Side-chain swaps in an antibody Fv modelled against ribonuclease HI

The target is ribonuclease HI from Pontimonas, possibly a single domain of it: MSEIVVHADGASRGNPGAAAGGAVVLDSDTGQVMAQLGVLCGVASNNVAEYRGMIEAIRLLRTWNTQEPVRVRLDSKLVVEQMSGRWKVKHPDMKVLVKEAFEVIGPLKVHFEWVPREDNSLADAAANKALDEGRDYLVVRGVEEPV

The starting Fv is: VH: EVQLQQSGPELVKPGASVKMSCKASGYTFTVSTMHWVKQKPGQGLEWIGYIHADSGETKYNEKFKGKATLTSDKSSSTAYMELSSLTSEDSAVYYCARYFFSFYWGQGTLVTVSA VL: DIVMTQSPATLSVTPGDRVSLSCRASQSVDGNVHWYRQKSHESPRLLIKYASTRLSGIPSRFSGSGSGSDFTLSINSVEPEDVGVYYCQNIGFFPWTFGSGTKLEIK

Predicted complex (target, then binder):
Amino acid sequence: MSEIVVHADGASRGNPGAAAGGAVVLDSDTGQVMAQLGVLCGVASNNVAEYRGMIEAIRLLRTWNTQEPVRVRLDSKLVVEQMSGRWKVKHPDMKVLVKEAFEVIGPLKVHFEWVPREDNSLADAAANKALDEGRDYLVVRGVEEPV
Amino acid sequence: EVQLQQSGPELVKPGASVKMSCKASGYTFTVSTMHWVKQKPGQGLEWIGYIHADSGETKYNEKFKGKATLTSDKSSSTAYMELSSLTSEDSAVYYCARYFFSFYWGQGTLVTVSA
Amino acid sequence: DIVMTQSPATLSVTPGDRVSLSCRASQSVDGNVHWYRQKSHESPRLLIKYASTRLSGIPSRFSGSGSGSDFTLSINSVEPEDVGVYYCQNIGFFPWTFGSGTKLEIK
Repeated sequence: MSEIVVHADGASRGNPGAAAGGAVVLDSDTGQVMAQLGVLCGVASNNVAEYRGMIEAIRLLRTWNTQEPVRVRLDSKLVVEQMSGRWKVKHPDMKVLVKEAFEVIGPLKVHFEWVPREDNSLADAAANKALDEGRDYLVVRGVEEPV
Repeated sequence: EVQLQQSGPELVKPGASVKMSCKASGYTFTVSTMHWVKQKPGQGLEWIGYIHADSGETKYNEKFKGKATLTSDKSSSTAYMELSSLTSEDSAVYYCARYFFSFYWGQGTLVTVSA
Repeated sequence: DIVMTQSPATLSVTPGDRVSLSCRASQSVDGNVHWYRQKSHESPRLLIKYASTRLSGIPSRFSGSGSGSDFTLSINSVEPEDVGVYYCQNIGFFPWTFGSGTKLEIK
């Protein structure tokens, strides 16, 4: 495959409120879903949850020893601009997430892209599934992994 | 069900090395990171480092660089930690803990360093 | 390194008491704190992840709160089985660090 596409999003019931990060990992050539995940992340804002979804997807790719370029698609302009280095990260809490994100990226070739919410529906569904079911989950190529 | 089975207790002499194991079952080893944690008797917990189960990439707490070496064997779903140049300060229980959105802990391996 | 300061060091209580255990990080870790209980001769057990998410199988009397640098684990009505040492853990910045623990005991 020529690249991996990650869609990530956050869900928060109250913003801040009970929150989860969600992500879907796709093969860019076939559009096939390689992984889908949702991770409960405490009481948080939508942006914090979106960072968590993105971070856990990237961590999975690092664990897989991914060599392909990775395109990360997000519907939060704040997250895209902070990760691209175009906006300064002022709040200490956001500095924590940005630092963790760069740590998990490591040697991966990652590009960040903003997309409108309507083009990020798979990640939104992944985040809401975690909240609705009250659990973390990972599905790899259609097979649910014991968490 | 998820299980982490650690190797049995070790009684070793100062200056020697010891290698312990953490065998995973009940999940796909290669989707996770394995962390190692030290606990001296009656004391708190210290994070040693982690290893990515598939790639073998590691990260260490600076305090443990040169002391601990982490490896993994994905064909046997087993993570290893070797401790070198042992002193009495290395006497502790050592835990493996799988990261997969949260932590699942092994039962611990007791290492006793005694002359 | 992030220093996690737990207080009190020891907490002696009567069953049914409401208790609060404190954890302070030396700088902001956002919501990146986990709470564990360790019973004698056992491995640590994760109770709360990300400051407030209770793990499956953990009784509802346990709850966590806080963000930034100040975190609290609350036990609404202590039961005898809750005896042990409680640790908070920084998972926001490497190296990940643990607090020194709060020992909970029954009078």

The site spans helical target residues from Val48 to Trp64 and Pro92 to Glu103, strands around Leu40 and Leu138, and the tail from Glu145 to Val147. Numbering is sequential along each chain, rather than by an antibody scheme. All structures and binding effects are computed, with no experimental measurement. Each design is compared with the parent sequence, the best one so far.

The first design swaps heavy-chain threonine 28 to arginine, heavy-chain phenylalanine 101 to isoleucine and light-chain tyrosine 50 to glutamate. Thr28 hydrogen-bonds to target Glu145, Tyr50 lies against target Cys41 and Arg52, and Phe101 nestles among target residues including Leu37, Val39 and Leu138. The design comes out far behind in the prediction. No reliable pose emerges; isoleucine may underfill the pocket, though any of the swaps could be responsible.

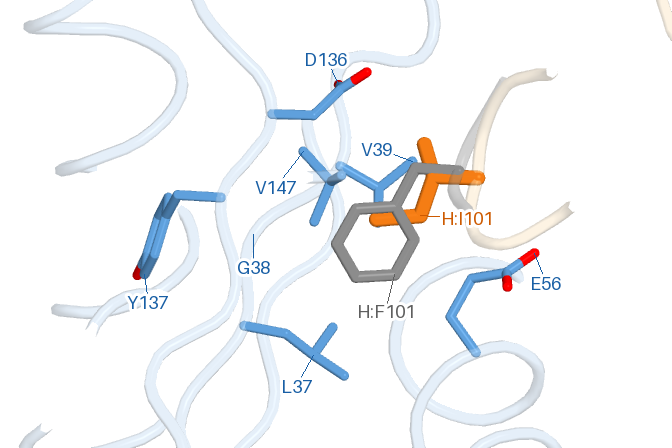
Heavy-chain phenylalanine 101 to isoleucine near target Leu37, Val39 and Tyr137, with the old side chain gray, the new orange and target residues blue. In every panel, a dashed line is a polar contact in that particular model; the text counts only contacts that most of the models share.

The next design takes heavy-chain serine 32 to glutamate and serine 55 to arginine. The serines graze target Thr63 and rest on target Asn65, respectively. Predicted affinity is much lower. The model cannot place the complex with confidence, perhaps because long, charged side chains fit poorly here.

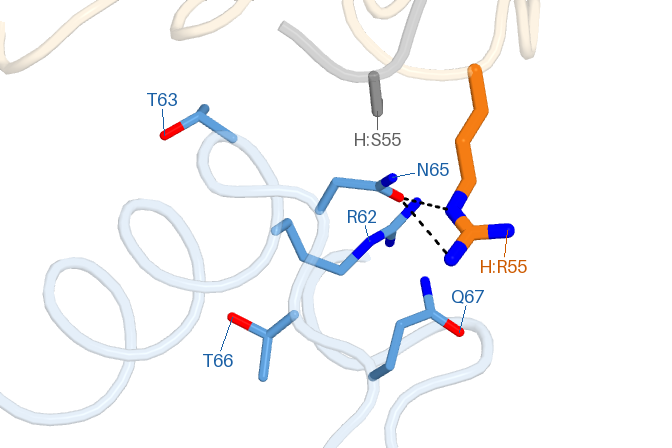
Heavy-chain serine 55 to arginine beside target Arg62, Thr63 and Asn65.

Light-chain asparagine 32 to glycine is paired with tyrosine 50 to phenylalanine. Both original residues hydrogen-bond to target Arg52. The prediction is essentially unchanged. Both bonds disappear, but Phe50 still lies against target Cys41 and Arg52, suggesting that the ring matters more than its hydroxyl.

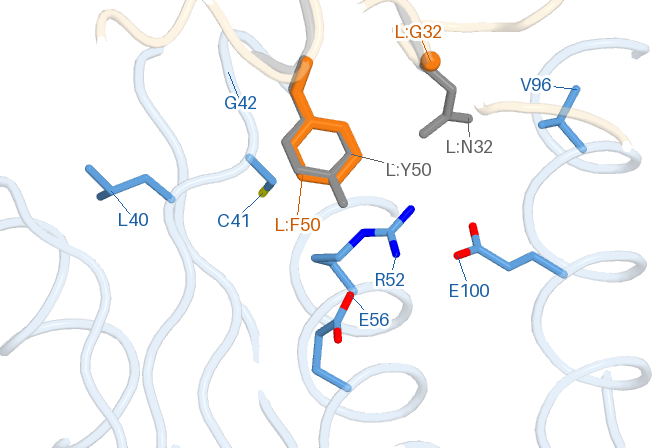
Light-chain tyrosine 50 to phenylalanine and asparagine 32 to glycine near target Cys41 and Arg52.

Another design swaps heavy-chain serine 32, which skims target Thr63, to leucine, and alanine 53, which has no stable contact, to threonine. It comes out level in the prediction. The new side chains only brush the target. Heavy-chain contacts gained at target Val140 and Pro146 may offset those lost at Glu56 and Leu60.

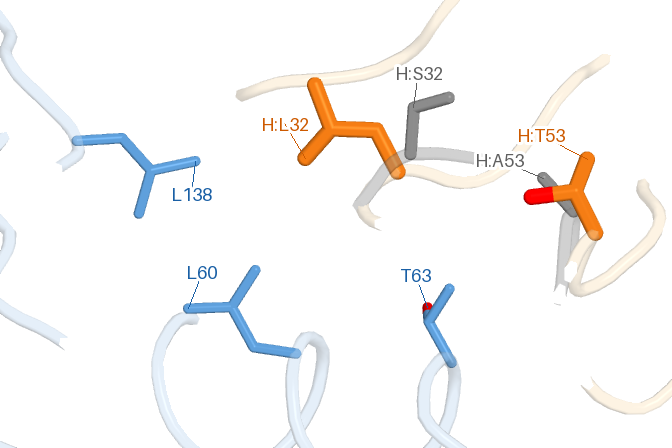
Heavy-chain serine 32 to leucine and alanine 53 to threonine near target Leu60, Thr63 and Leu138.

Heavy-chain phenylalanine 101 to glutamate comes with light-chain serine 52 to phenylalanine. Phe101 occupies its largely hydrophobic pocket, and Ser52 hydrogen-bonds to the target's Val43 backbone. By the model, this design is far less likely to bind. Its pose is uncertain. Burying a carboxylate near target Glu56 and Asp136 is probably costly, and the new light-chain ring may crowd the strand.

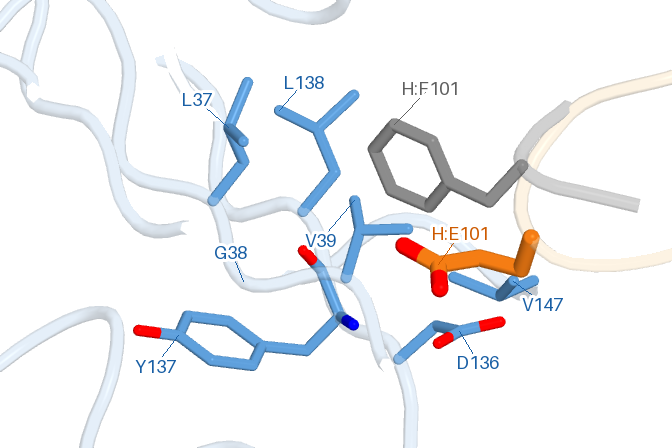
Heavy-chain phenylalanine 101 to glutamate, laid onto the parent pose near target Val39, Asp136 and Leu138.

The following design swaps heavy-chain tyrosine 27 to valine, heavy-chain glutamate 57 to aspartate and light-chain lysine 49 to phenylalanine. Tyr27 grazes target Pro146, and Glu57 pairs with target Arg62. Lys49, a framework residue, forms a salt bridge with target Asp136, rests on Leu40 and hydrogen-bonds to its backbone. Predicted affinity falls sharply. No dependable pose is found; phenylalanine cannot make lysine's polar bonds, and the shorter aspartate may not reach its partner.

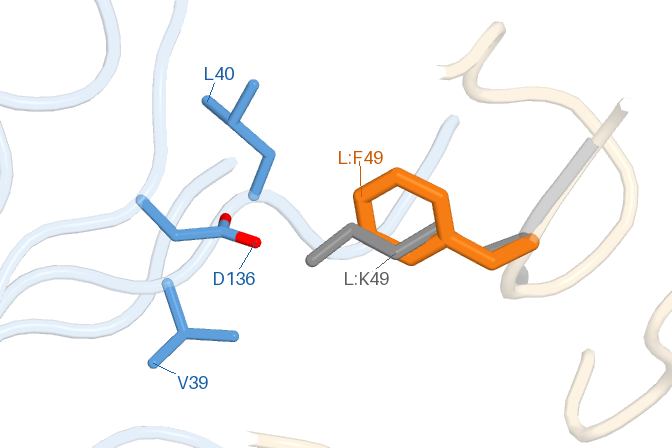
Light-chain lysine 49 to phenylalanine, laid onto the parent pose near target Val39, Leu40 and Asp136.

Heavy-chain aspartate 54 to tyrosine and serine 55 to tryptophan replace residues resting on target Trp64 and Asn65, respectively. The pair comes out far behind in the prediction. Tyr54 hydrogen-bonds to target Asn65 and Trp55 to the Arg62 backbone, but other heavy-chain contacts with target Glu56, Leu60 and Glu145 are lost. The bulky rings may displace neighboring loops.

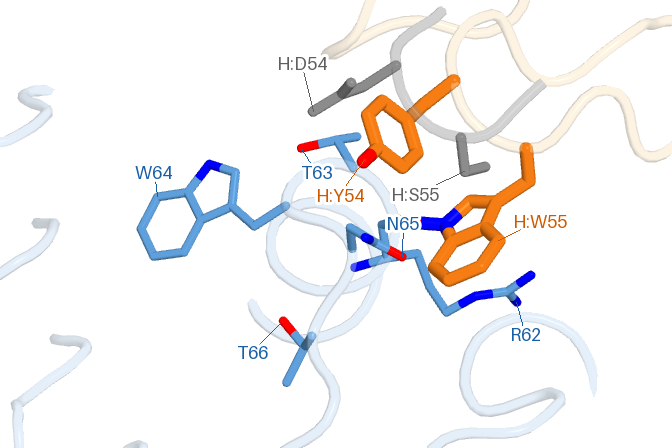
Heavy-chain aspartate 54 to tyrosine and serine 55 to tryptophan beside target Arg62 through Thr66.

Next come heavy-chain valine 31 to leucine and light-chain phenylalanine 93 to tyrosine. Val31 touches target Leu60 and Leu138, while Phe93 lies on target Val96 and Lys99. Predicted affinity is higher, and this design becomes the parent sequence. Leu31 now reaches target Trp64 and Glu145, and Tyr93 keeps the same partners, although other heavy-chain contacts with the target's tail thin out. Leucine's reach may help, but neither swap is tested alone.

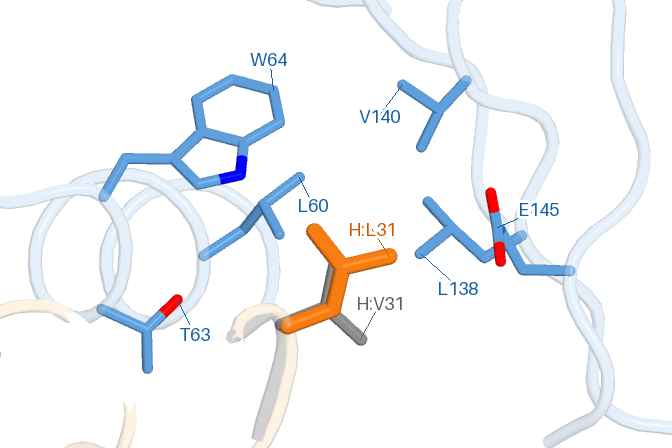
Heavy-chain valine 31 to leucine among target Leu60, Trp64, Leu138 and Glu145.

On this parent, heavy-chain threonine 30 to isoleucine accompanies light-chain lysine 49 to threonine. Thr30 skims target Thr63, and Lys49 holds target Leu40 and Asp136. The design is much less likely to bind, by the model. Ile30 still only skims, Thr49 makes no lasting contact, and heavy-chain Tyr99 loses target Glu56. The short, uncharged threonine is the likelier cause.

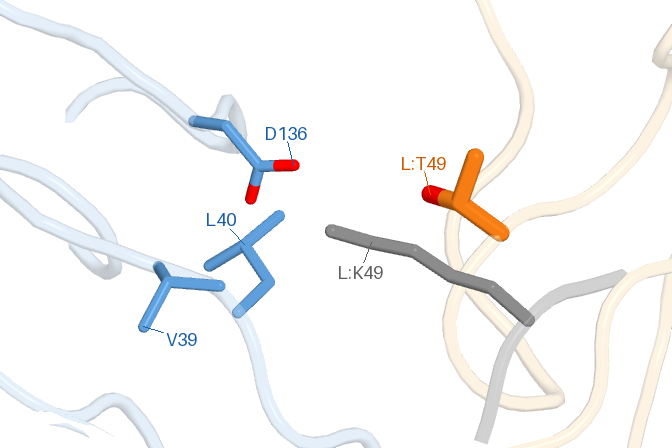
Light-chain lysine 49 to threonine near target Val39, Leu40 and Asp136.

Heavy-chain lysine 59 to arginine joins light-chain serine 52 to threonine and tyrosine 93 to leucine. In order, the old residues pair with target Glu103, bond to the Val43 backbone, and cover Val96 and Lys99. Predicted affinity is about the same. Each replacement preserves that role, which probably explains the tolerance.

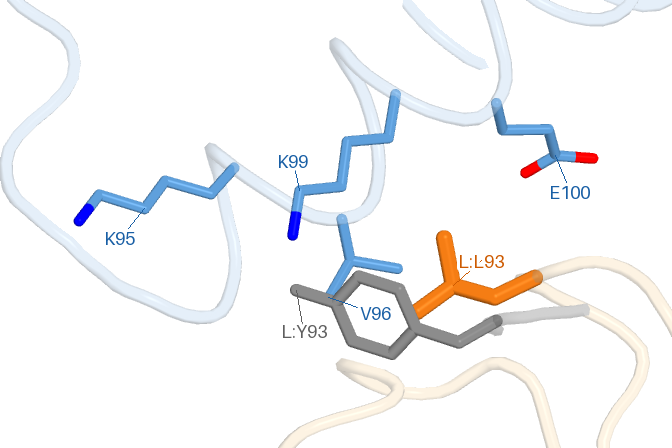
Light-chain tyrosine 93 to leucine beside target Val96 and Lys99.

A further design swaps heavy-chain leucine 31 to isoleucine and aspartate 54 to arginine. Leu31 contacts target Trp64 and Glu145; Asp54 now only brushes target Thr63 and Trp64. It comes out behind in the prediction. Both new residues hydrogen-bond to target Thr63, but Ile31 loses Trp64, and heavy-chain Tyr99 no longer presses against target Glu56. Isoleucine's branching or arginine's bulk may disturb the fit.

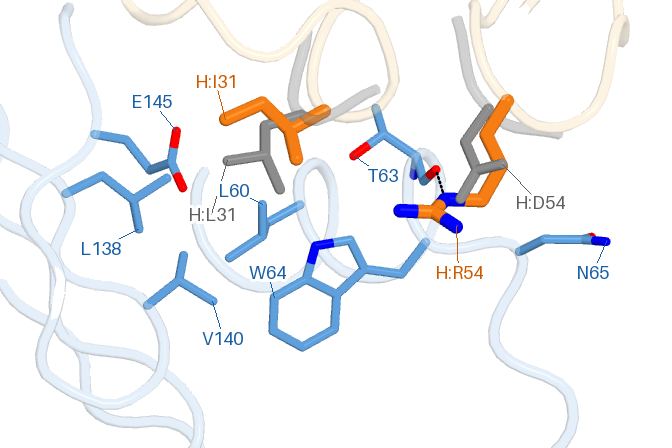
Heavy-chain leucine 31 to isoleucine and aspartate 54 to arginine near target Thr63, Trp64 and Glu145.

Heavy-chain arginine 98, which grazes target Pro146 and Val147, is swapped to valine, and light-chain lysine 49, the partner of target Leu40 and Asp136, to tryptophan. Predicted affinity is far lower. The model settles on no trustworthy pose. Every design lacking Lys49 fares similarly, implicating its charge and reach, although each carries other swaps.

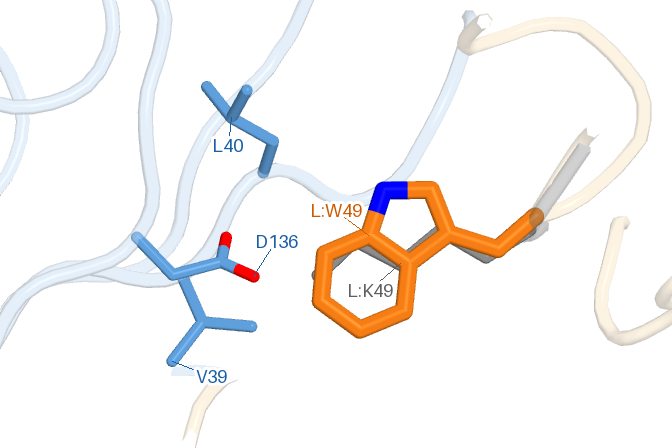
Light-chain lysine 49 to tryptophan, laid onto the parent pose near target Val39, Leu40 and Asp136.

The next combination is heavy-chain threonine 33 to leucine with light-chain aspartate 30 to leucine and glycine 31 to asparagine. Thr33 skims target Thr63, Asp30 sits against the like-charged target Asp93, and Gly31 has no persistent contact. The design comes out ahead in the prediction and becomes the parent sequence. Leu33 rests on target Arg59, Leu30 meets target Val48, Asp93 and Leu97, and Asn31 hydrogen-bonds to the target backbone at Cys41 and Val43. Relieved repulsion, added hydrophobic contact and new bonds may all contribute.

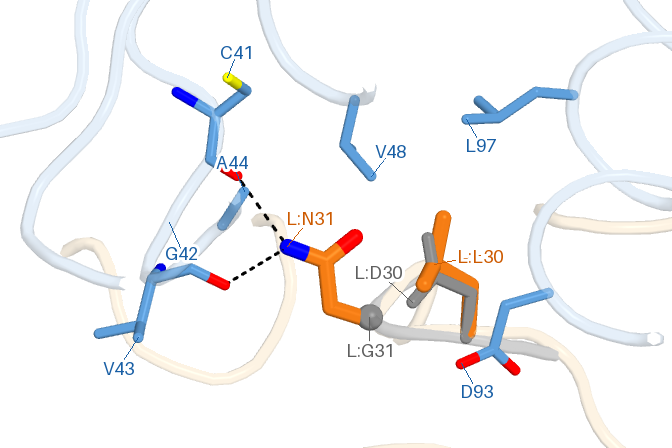
Light-chain aspartate 30 to leucine and glycine 31 to asparagine near target Cys41, Val43, Val48, Asp93 and Leu97.

Heavy-chain aspartate 54 to asparagine is combined with light-chain valine 33 to leucine and threonine 53 to alanine. Asp54 brushes target Thr63 and Trp64, Val33 has no regular target contact, and Thr53 touches target Leu40 and bonds to the Gly42 backbone. By the model, binding is about as likely as before. Ala53 gives up those interactions and light-chain Asn31 loses target Val43. New hydrogen bonds, from Asn54 to the target's Thr63 backbone and from light-chain Asn32 to target Glu100, may compensate.

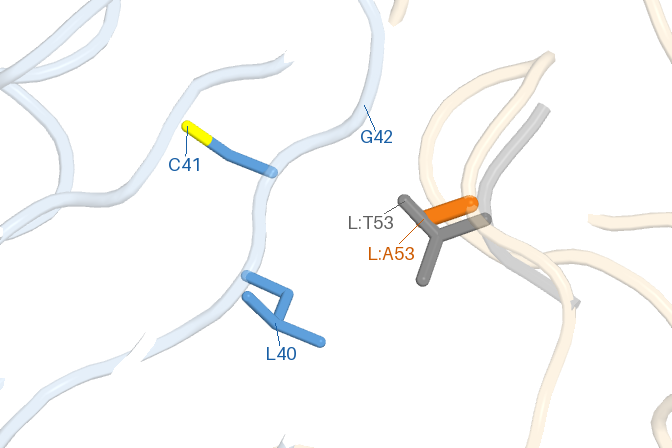
Light-chain threonine 53 to alanine beside target Leu40, Cys41 and Gly42.

The best design overall carries heavy-chain Leu31 and Leu33 with light-chain Leu30, Asn31 and Tyr93. It has a confidently modelled interface and higher predicted affinity than the start: VH: EVQLQQSGPELVKPGASVKMSCKASGYTFTLSLMHWVKQKPGQGLEWIGYIHADSGETKYNEKFKGKATLTSDKSSSTAYMELSSLTSEDSAVYYCARYFFSFYWGQGTLVTVSA VL: DIVMTQSPATLSVTPGDRVSLSCRASQSVLNNVHWYRQKSHESPRLLIKYASTRLSGIPSRFSGSGSGSDFTLSINSVEPEDVGVYYCQNIGYFPWTFGSGTKLEIK

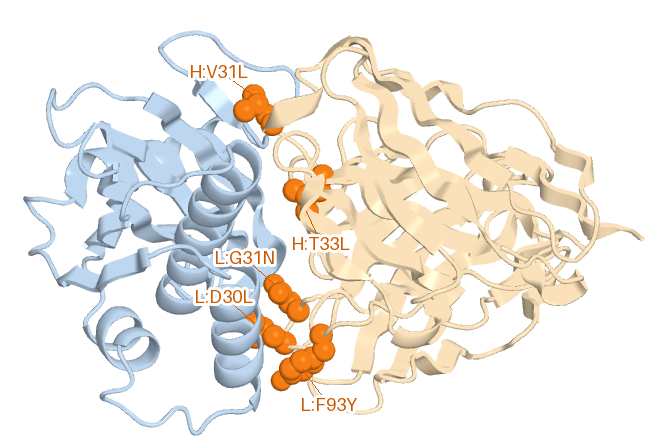
The final complex, with the target pale blue, the binder pale orange and side chains that differ from the start as orange spheres.

For this target, the predictions favor keeping heavy-chain Phe101 in the pocket around target Leu37, Val39 and Leu138, light-chain Lys49 against target Leu40 and Asp136, and an aromatic ring at light-chain 50 beside target Arg52. They favor leucines at heavy-chain 31 and 33 and light-chain 30, with asparagine at light-chain 31 to bond to the target's strand. Light-chain 93 accepts an aromatic residue or leucine, and heavy-chain 59 either lysine or arginine opposite target Glu103. The model's results argue against bulk at heavy-chain 54 and 55 or light-chain 52, and against acids at heavy-chain 32 and 101 or light-chain 30 and 50. Because the swaps come in groups, each single-position preference remains an inference.